Side-chain edits in a nanobody designed against MerD

The target was the HTH-type transcriptional regulator MerD from Pseudomonadota: MNAYTISRLAEDAGVSVHVVRDYVLRGLLHPARRTDSGYGIFDEQSLMRLRFVRTAFESGIGLDELARLCRALDADDGSDVIGCVERLLRQIAARQAALAVVETQLAGLTHCADEGHAHA

The starting binder was a nanobody (VHH) of 121 residues: QVQLQESGGGLVQPGGSLRLSCAASGFTFRKWLEYWVRQAPEKGLEWVSTISSDGGYTYYADSVKGRFTVSRDNAKNTLYLQMNSLKPEDAAQYYCAKLDVKTLYMGIAYRGQGTQVTVSS

Predicted structure:
């Protein structure tokens, strides 16, 4: 398994070190171990979690819900993990449905513009 | 140990139907959401459907919506996929899957050996 310093983790995930520190403080990430001098050491699982959380957050999913999932994973509480996953899947489905409505409405404007005079 | 065994695949004509089954053991089935994924030759895995642990919520890939129905029988530890109006593009090896909660990897899940669905005239 690869070992990552915080700077290397941030670089490989394409985020700032500040983002990684904030995620550690919020419970979204957790060092695999610490050095004798106290620096956090992360692993490949940390990188995969960071990429997942970053993508989910940038897609509009709240950090509080993501933190609950990450804490459940760290506690090895399979039932709580499944509850968090099911809530997130419902949120994603609702967002996808809403985006599909918007897409249809915008496509309708393009169709109307093609059939008549352009508007704005 | 987690075991998942798919069955019910076969050869059908376009427009035909099949019902896939997945027998589960080695975990408390009713507490876990389940997935169906498929893989056509020389292609990656494609997510097909998800069902919540109690069966109350179902989710489908756009390519199968309205044609496929996922269900589960928690008393029998069995997951089902009813496939109607089958198309040539549905031909694939079908797998049921269970999330590995110790890792958050989007492609890592427990799954069986799969069952083959072939659609040809």
């Amino acid at each position: 398994m690869n070992a990552y310093t915080i700077s290397r983790l941030a670089e490989d995930a394409g985020v700032s070190v500040h983002v990684v520190r904030d995620y550690v403080l919020r419970g979204l990430l957790h060092p695999a171990r610490r050095t004798d001098s106290g620096y956090g050491i992360f692993d490949e699982q940390s990188l995969m979690r960071l990429r997942f959380v970053r993508t989910a957050f940038e897609s509009g999913i709240g950090l509080d819900e993501l933190a609950r999932l990450c804490r459940a994973l760290d506690a090895d509480d399979g039932s709580d993990v499944i509850g968090c996953v099911e809530r997130l899947l419902r949120q994603i489905a609702a967002r996808q449905a809403a985006l599909a409505v918007v897409e249809t409405q915008l496509a309708g404007l393009t169709h109307c513009a093609d059939e008549g005079h352009a508007h704005a | 140990q987690v075991q998942l065994q798919e069955s019910g695949g076969g050869l059908v004509q376009p427009g035909g139907s099949l019902r896939l089954s997945c027998a589960a053991s080695g975990f408390t089935f009713r507490k876990w959401l389940e997935y169906w994924v498929r893989q056509a030759p020389e292609k990656g895995l494609e997510w097909v459907s998800t069902i919540s642990s109690d069966g109350g919520y179902t989710y489908y890939a756009d390519s199968v919506k309205g044609r496929f129905t996922v269900s589960r029988d928690n008393a029998k530890n069995t997951l089902y996929l009813q496939m109607n109006s089958l198309k040539p593009e549905d031909a694939a090896q079908y797998y049921c899957a269970k999330l590995d909660v110790k890792t958050l990897y989007m492609g890592i899940a427990y799954r069986g050996q799969g069952t083959q669905v072939t659609v040809s005239s």

The site on MerD was mostly helical. It combined hydrophobic residues, including Met48, Phe52, Leu69, Leu73, Val81, Ile82 and Val85, with polar ones such as Glu44, Gln45, Glu86 and Arg90. Numbering runs sequentially along each chain and follows no antibody scheme. All structures and changes in binding were computed, not measured.

I'd call the binder's CDR3 edit Tyr105Phe a winner for predicted binding, by a large margin. Tyrosine had rested against target Met48, whereas phenylalanine also reached Arg49, Phe52 and Leu73, and binder Met106 gained contact with target Glu44. Removing the hydroxyl probably let the ring settle into a greasy patch where a polar group would lack a partner. This design became the running best.

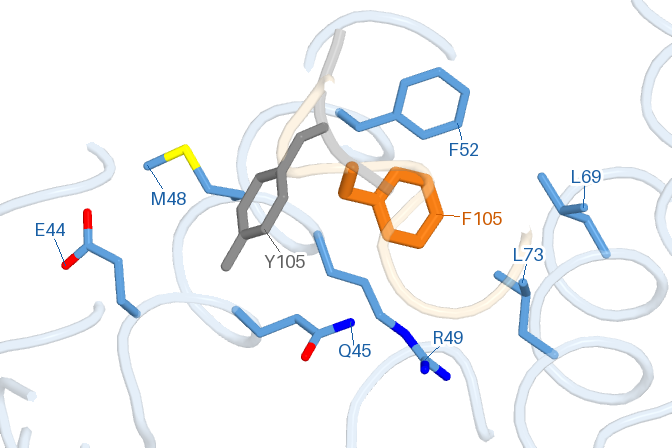
Tyr105Phe, with the old side chain in gray, the new one in orange and target residues, including Met48, Arg49, Phe52 and Leu73, in blue. Each close-up shows one of several predicted models, with close polar atoms joined by dashes; the text follows the consensus of the predictions, so the two can differ.

Ser53Trp in the binder's CDR2: predicted binding far down versus the running best. Serine had hydrogen-bonded to target Glu86 through both backbone and side chain. With tryptophan, the binder could not be placed reliably, perhaps because so large a ring could not fit that close polar pairing.

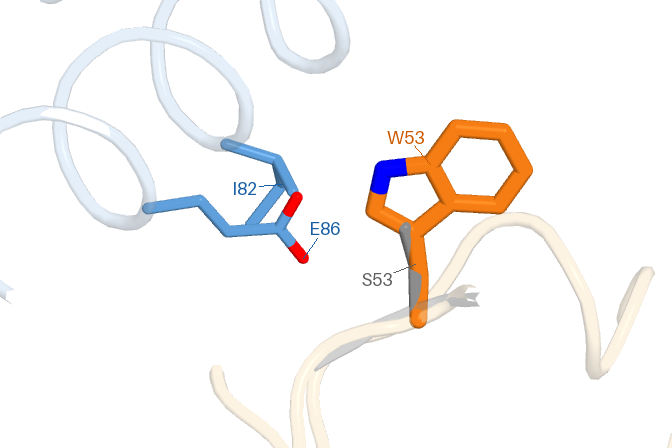
Ser53Trp laid onto the earlier design's pose, beside target Ile82 and Glu86.

The Met106Arg variant in CDR3 was one to drop, predicted to bind worse. Methionine had lain against target Glu44, Gln45 and Met48, and arginine kept only Met48. A nearby glutamate does not guarantee a salt bridge, and none appeared here.

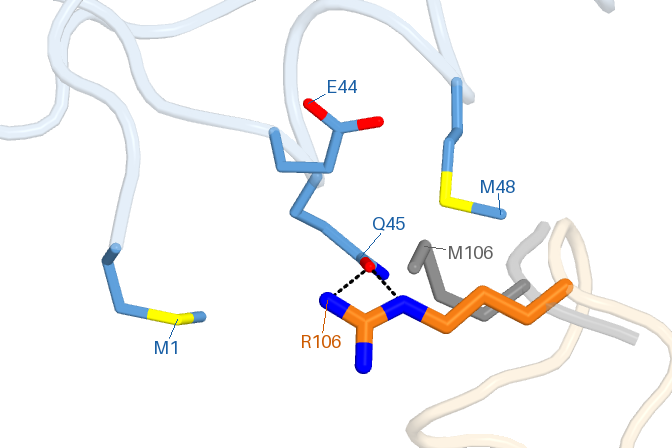
Met106Arg with target Glu44, Gln45 and Met48.

I'd call Tyr57Phe in CDR2 with Val101Leu in CDR3 a winner for modelled binding. Binder position 57 stayed against target Arg90 without its hydroxyl. The longer leucine kept target Val81 and added Gly78, although binder Leu104 lost contact with target Leu69. The extra reach may have helped, but neither edit was tested alone. Both were carried forward.

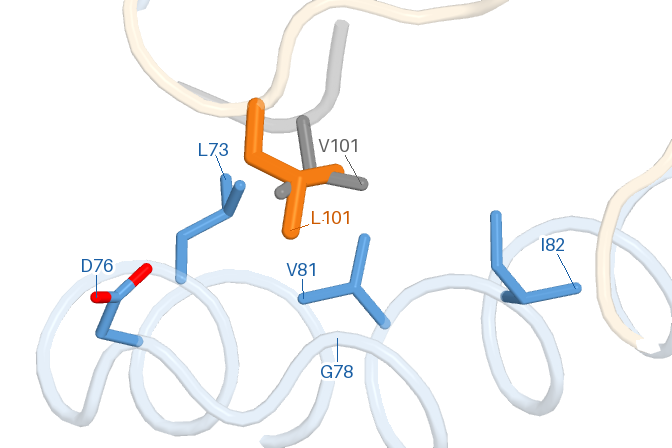
Val101Leu with target Leu73, Asp76, Gly78, Val81 and Ile82.

Leu101Met and Leu104Trp in the binder's CDR3: computed binding sharply down. The leucines had touched target Gly78 and Val81 from position 101 and Leu73 from position 104, and the new design had no dependable bound arrangement. Tryptophan may have been too bulky, though the methionine could share the blame.

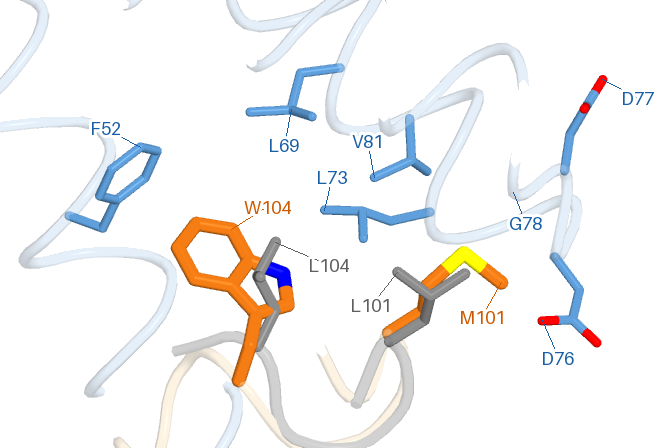
Leu101Met and Leu104Trp with target residues including Leu69, Leu73, Gly78 and Val81.

The Tyr35Arg variant in CDR1 was set aside, with weaker binding expected. Tyrosine had only grazed target Val85, and arginine found no lasting partner. So small a change in contacts does not explain the result well.

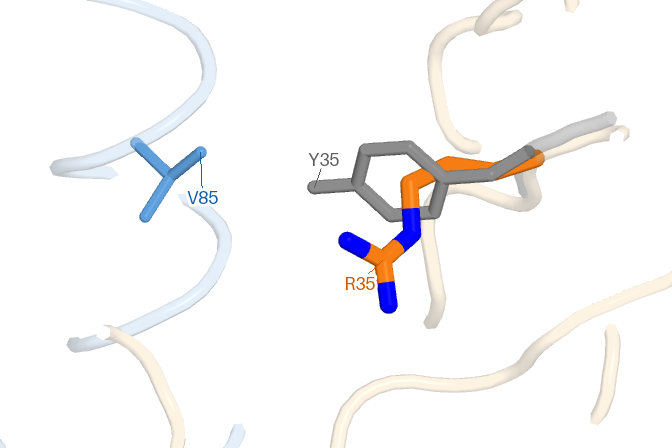
Tyr35Arg with target Val85.

I'd call Ser53Ala in CDR2 a heavy loser for predicted binding. Alanine kept the backbone hydrogen bond to target Glu86 but lost the side-chain one. Elsewhere, binder Leu33 lost target Ile82 while binder Leu101 gained target Leu73. Since small and large replacements both fared badly, the serine hydroxyl itself probably mattered.

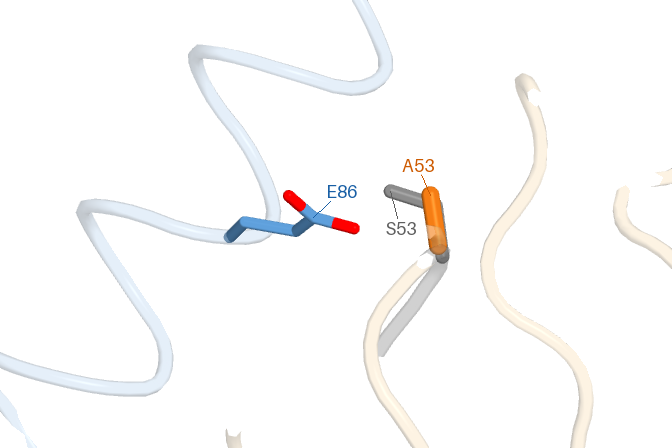
Ser53Ala with target Glu86.

Tyr59Arg in the binder's CDR2: predicted binding about flat. Tyrosine had covered target Leu89 and Ala93, while arginine kept Ala93 and hydrogen-bonded to Gln96. Binder Phe57 picked up target Leu89 and Ala93, and binder Ser52 met target Glu86. The gains and losses apparently balanced, and Tyr59 stayed.

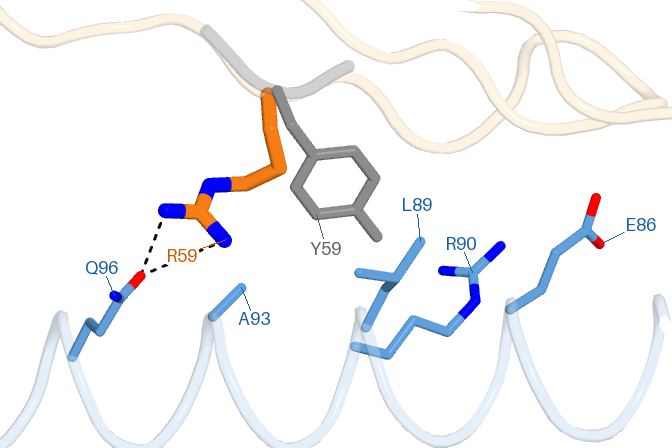
Tyr59Arg with target residues including Leu89, Ala93 and Gln96.

The Phe105Tyr variant in CDR3 was one to discard, modelled as binding far worse. Phenylalanine had nestled among target Met48, Arg49, Phe52 and Leu73, and restoring the hydroxyl left the binder's placement uncertain. This reversal supported the idea that the patch prefers a wholly nonpolar ring.

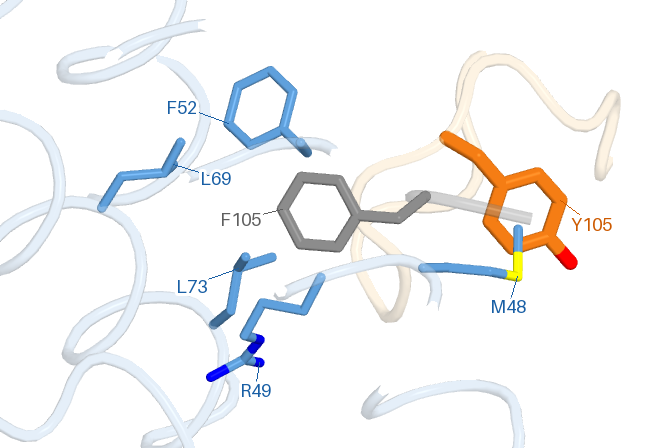
Phe105Tyr with target Met48, Arg49, Phe52, Leu69 and Leu73.

I'd call Lys31Tyr in CDR1 with Phe57Asp in CDR2 neutral for predicted binding. Either residue at binder position 31 merely brushed target Ile82. Aspartate kept the ring's contact with target Arg90 and added a salt bridge to it. Exposed ion pairs often yield little because both charges must shed water, which may apply here. Neither edit was kept.

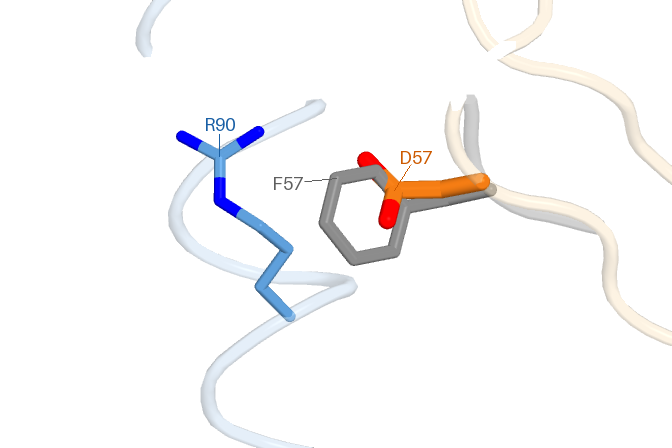
Phe57Asp with target Arg90.

Phe105Lys and Met106Phe in the binder's CDR3: expected binding far below the running best. The original pair had spanned target Glu44, Gln45, Met48, Arg49, Phe52 and Leu73, and their replacements gave no convincing complex. A charge in the hydrophobic patch was a plausible cause, but the two effects could not be separated.

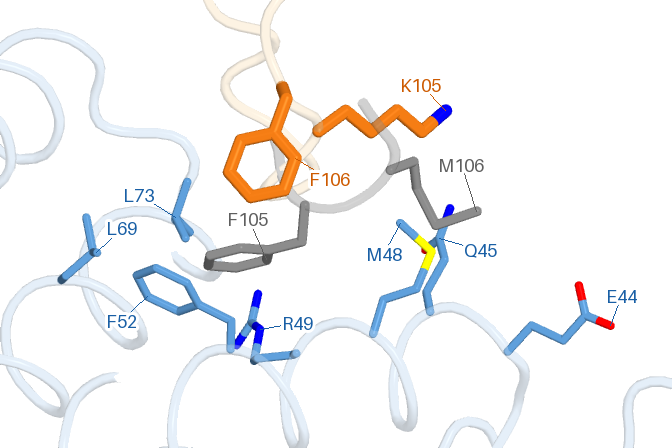
Phe105Lys and Met106Phe with target residues including Glu44, Met48, Phe52 and Leu73.

The Leu104Phe variant in CDR3 was a keeper, predicted to bind better. Leucine had reached only target Leu73, whereas phenylalanine also met Leu69 and Val85. Binder Leu101 gained target Leu73 and Asp76, and binder Ser52 gained target Glu86. The broader ring seemed to fill hydrophobic space that leucine had left open, and this design became the running best.

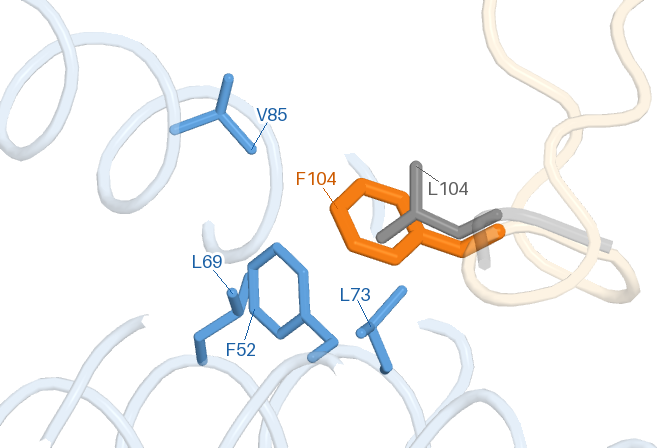
Leu104Phe with target Phe52, Leu69, Leu73 and Val85.

I'd call Ser52Lys in CDR2 a loser for computed binding, by a wide margin. Serine had sat against target Glu86, and with lysine no trustworthy binding position emerged. Despite its complementary charge, the long side chain may have crowded the hydrogen bonds of neighboring binder Ser53.

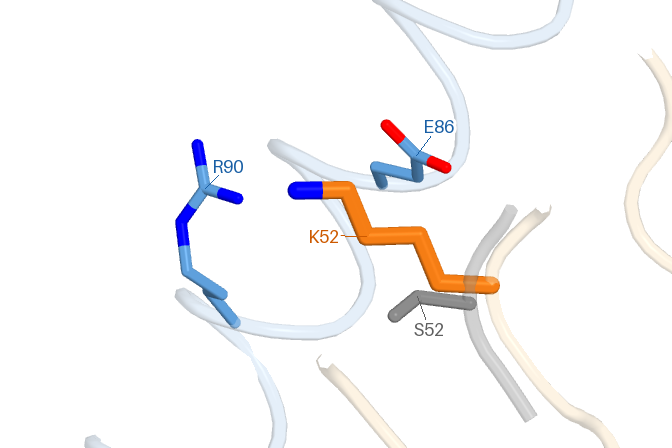
Ser52Lys with target Glu86 and Arg90.

Lys102Tyr in the binder's CDR3: predicted binding steeply down. Lysine had made only glancing contact with target Gln45 in the running best, yet the tyrosine design could not be positioned with confidence. The contacts did not account for a loss this large.

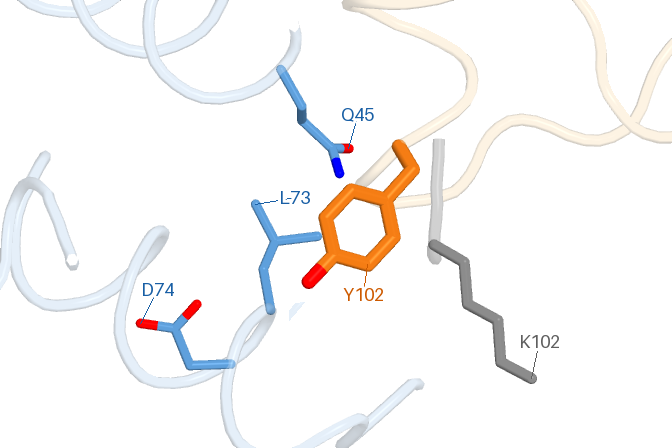
Lys102Tyr laid onto the earlier design's pose, beside target Gln45, Leu73 and Asp74.

The Phe104Met variant in CDR3 was dropped, with weaker binding predicted. Methionine held target Leu69 and Leu73 but missed Val85. Binder Leu101 lost target Asp76, although binder Lys102 gained a backbone hydrogen bond to target Gln45. A flexible chain probably filled this space less well than a ring.

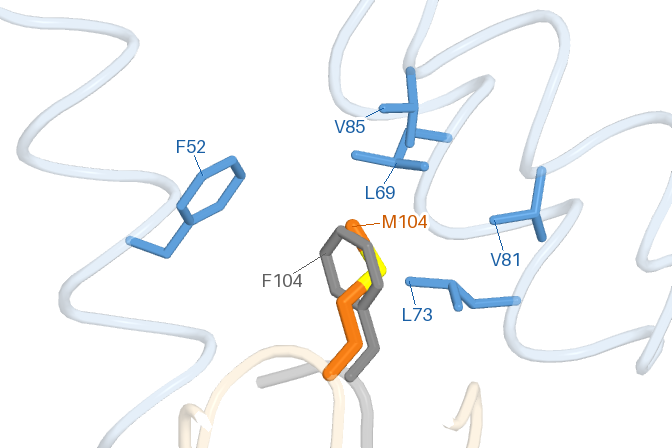
Phe104Met with target Phe52, Leu69, Leu73, Val81 and Val85.

I'd call Lys31Tyr in CDR1 with Phe104Ile in CDR3 a loser for modelled binding. Binder position 31 still just skimmed target Ile82. Isoleucine kept target Leu73 but gave up Leu69 and Val85, and binder Leu101 again lost target Asp76. The contacts pointed toward the shorter, branched isoleucine, though it was not tested alone.

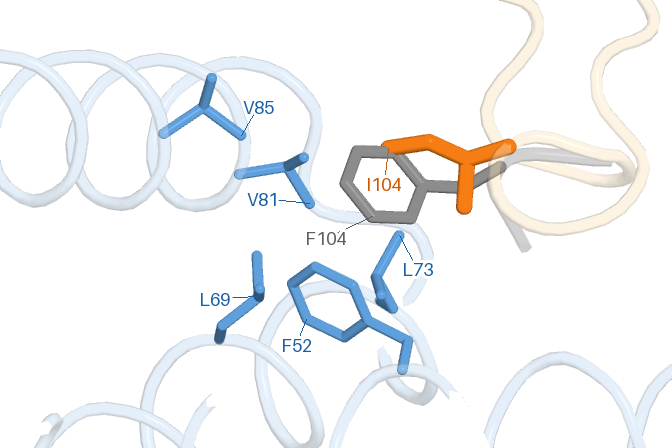
Phe104Ile with target Phe52, Leu69, Leu73, Val81 and Val85.

Met106Leu in the binder's CDR3: predicted binding roughly level with the running best. Leucine retained target Glu44 and Gln45 but lost Met48, while binder Lys102 gained a backbone hydrogen bond to target Gln45. A nonpolar residue of similar size seemed acceptable here, but Met106 stayed.

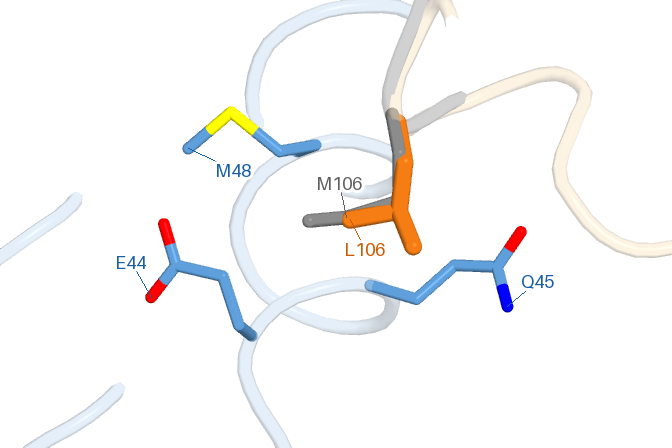
Met106Leu with target Glu44, Gln45 and Met48.

The best design overall carried Tyr57Phe, Val101Leu, Leu104Phe and Tyr105Phe. It was predicted to bind far better than the start, with a confidently modelled interface.

Its sequence was: QVQLQESGGGLVQPGGSLRLSCAASGFTFRKWLEYWVRQAPEKGLEWVSTISSDGGFTYYADSVKGRFTVSRDNAKNTLYLQMNSLKPEDAAQYYCAKLDLKTFFMGIAYRGQGTQVTVSS

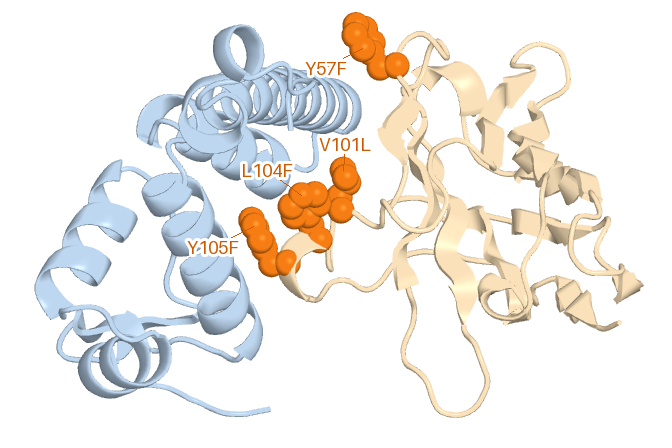
The whole final complex, with the target in pale blue, the binder in pale orange and the side chains that differ from the start as orange spheres.

Against MerD, the predictions favored a hydrophobic CDR3 built on two phenylalanines: Phe105 against target Met48, Arg49, Phe52 and Leu73, and Phe104 against target Leu69, Leu73 and Val85. Leucine at binder position 101 and methionine or leucine at 106 suited their flanks. In CDR2, they favored small serines at 52 and 53, with the Ser53 hydroxyl bonded to target Glu86. Binder Trp32 and Leu33 covered target Ile82 but were never varied, while binder positions 31, 57 and 59 tolerated the changes tried.

The predictions argued against a hydroxyl on the binder's ring at 105, smaller nonaromatic residues at 104, lysine at 52, alanine or tryptophan at 53, arginine at 35 or 106, and tyrosine at 102. Tryptophan at 104 and lysine at 105 also looked risky, though each was seen only alongside another edit.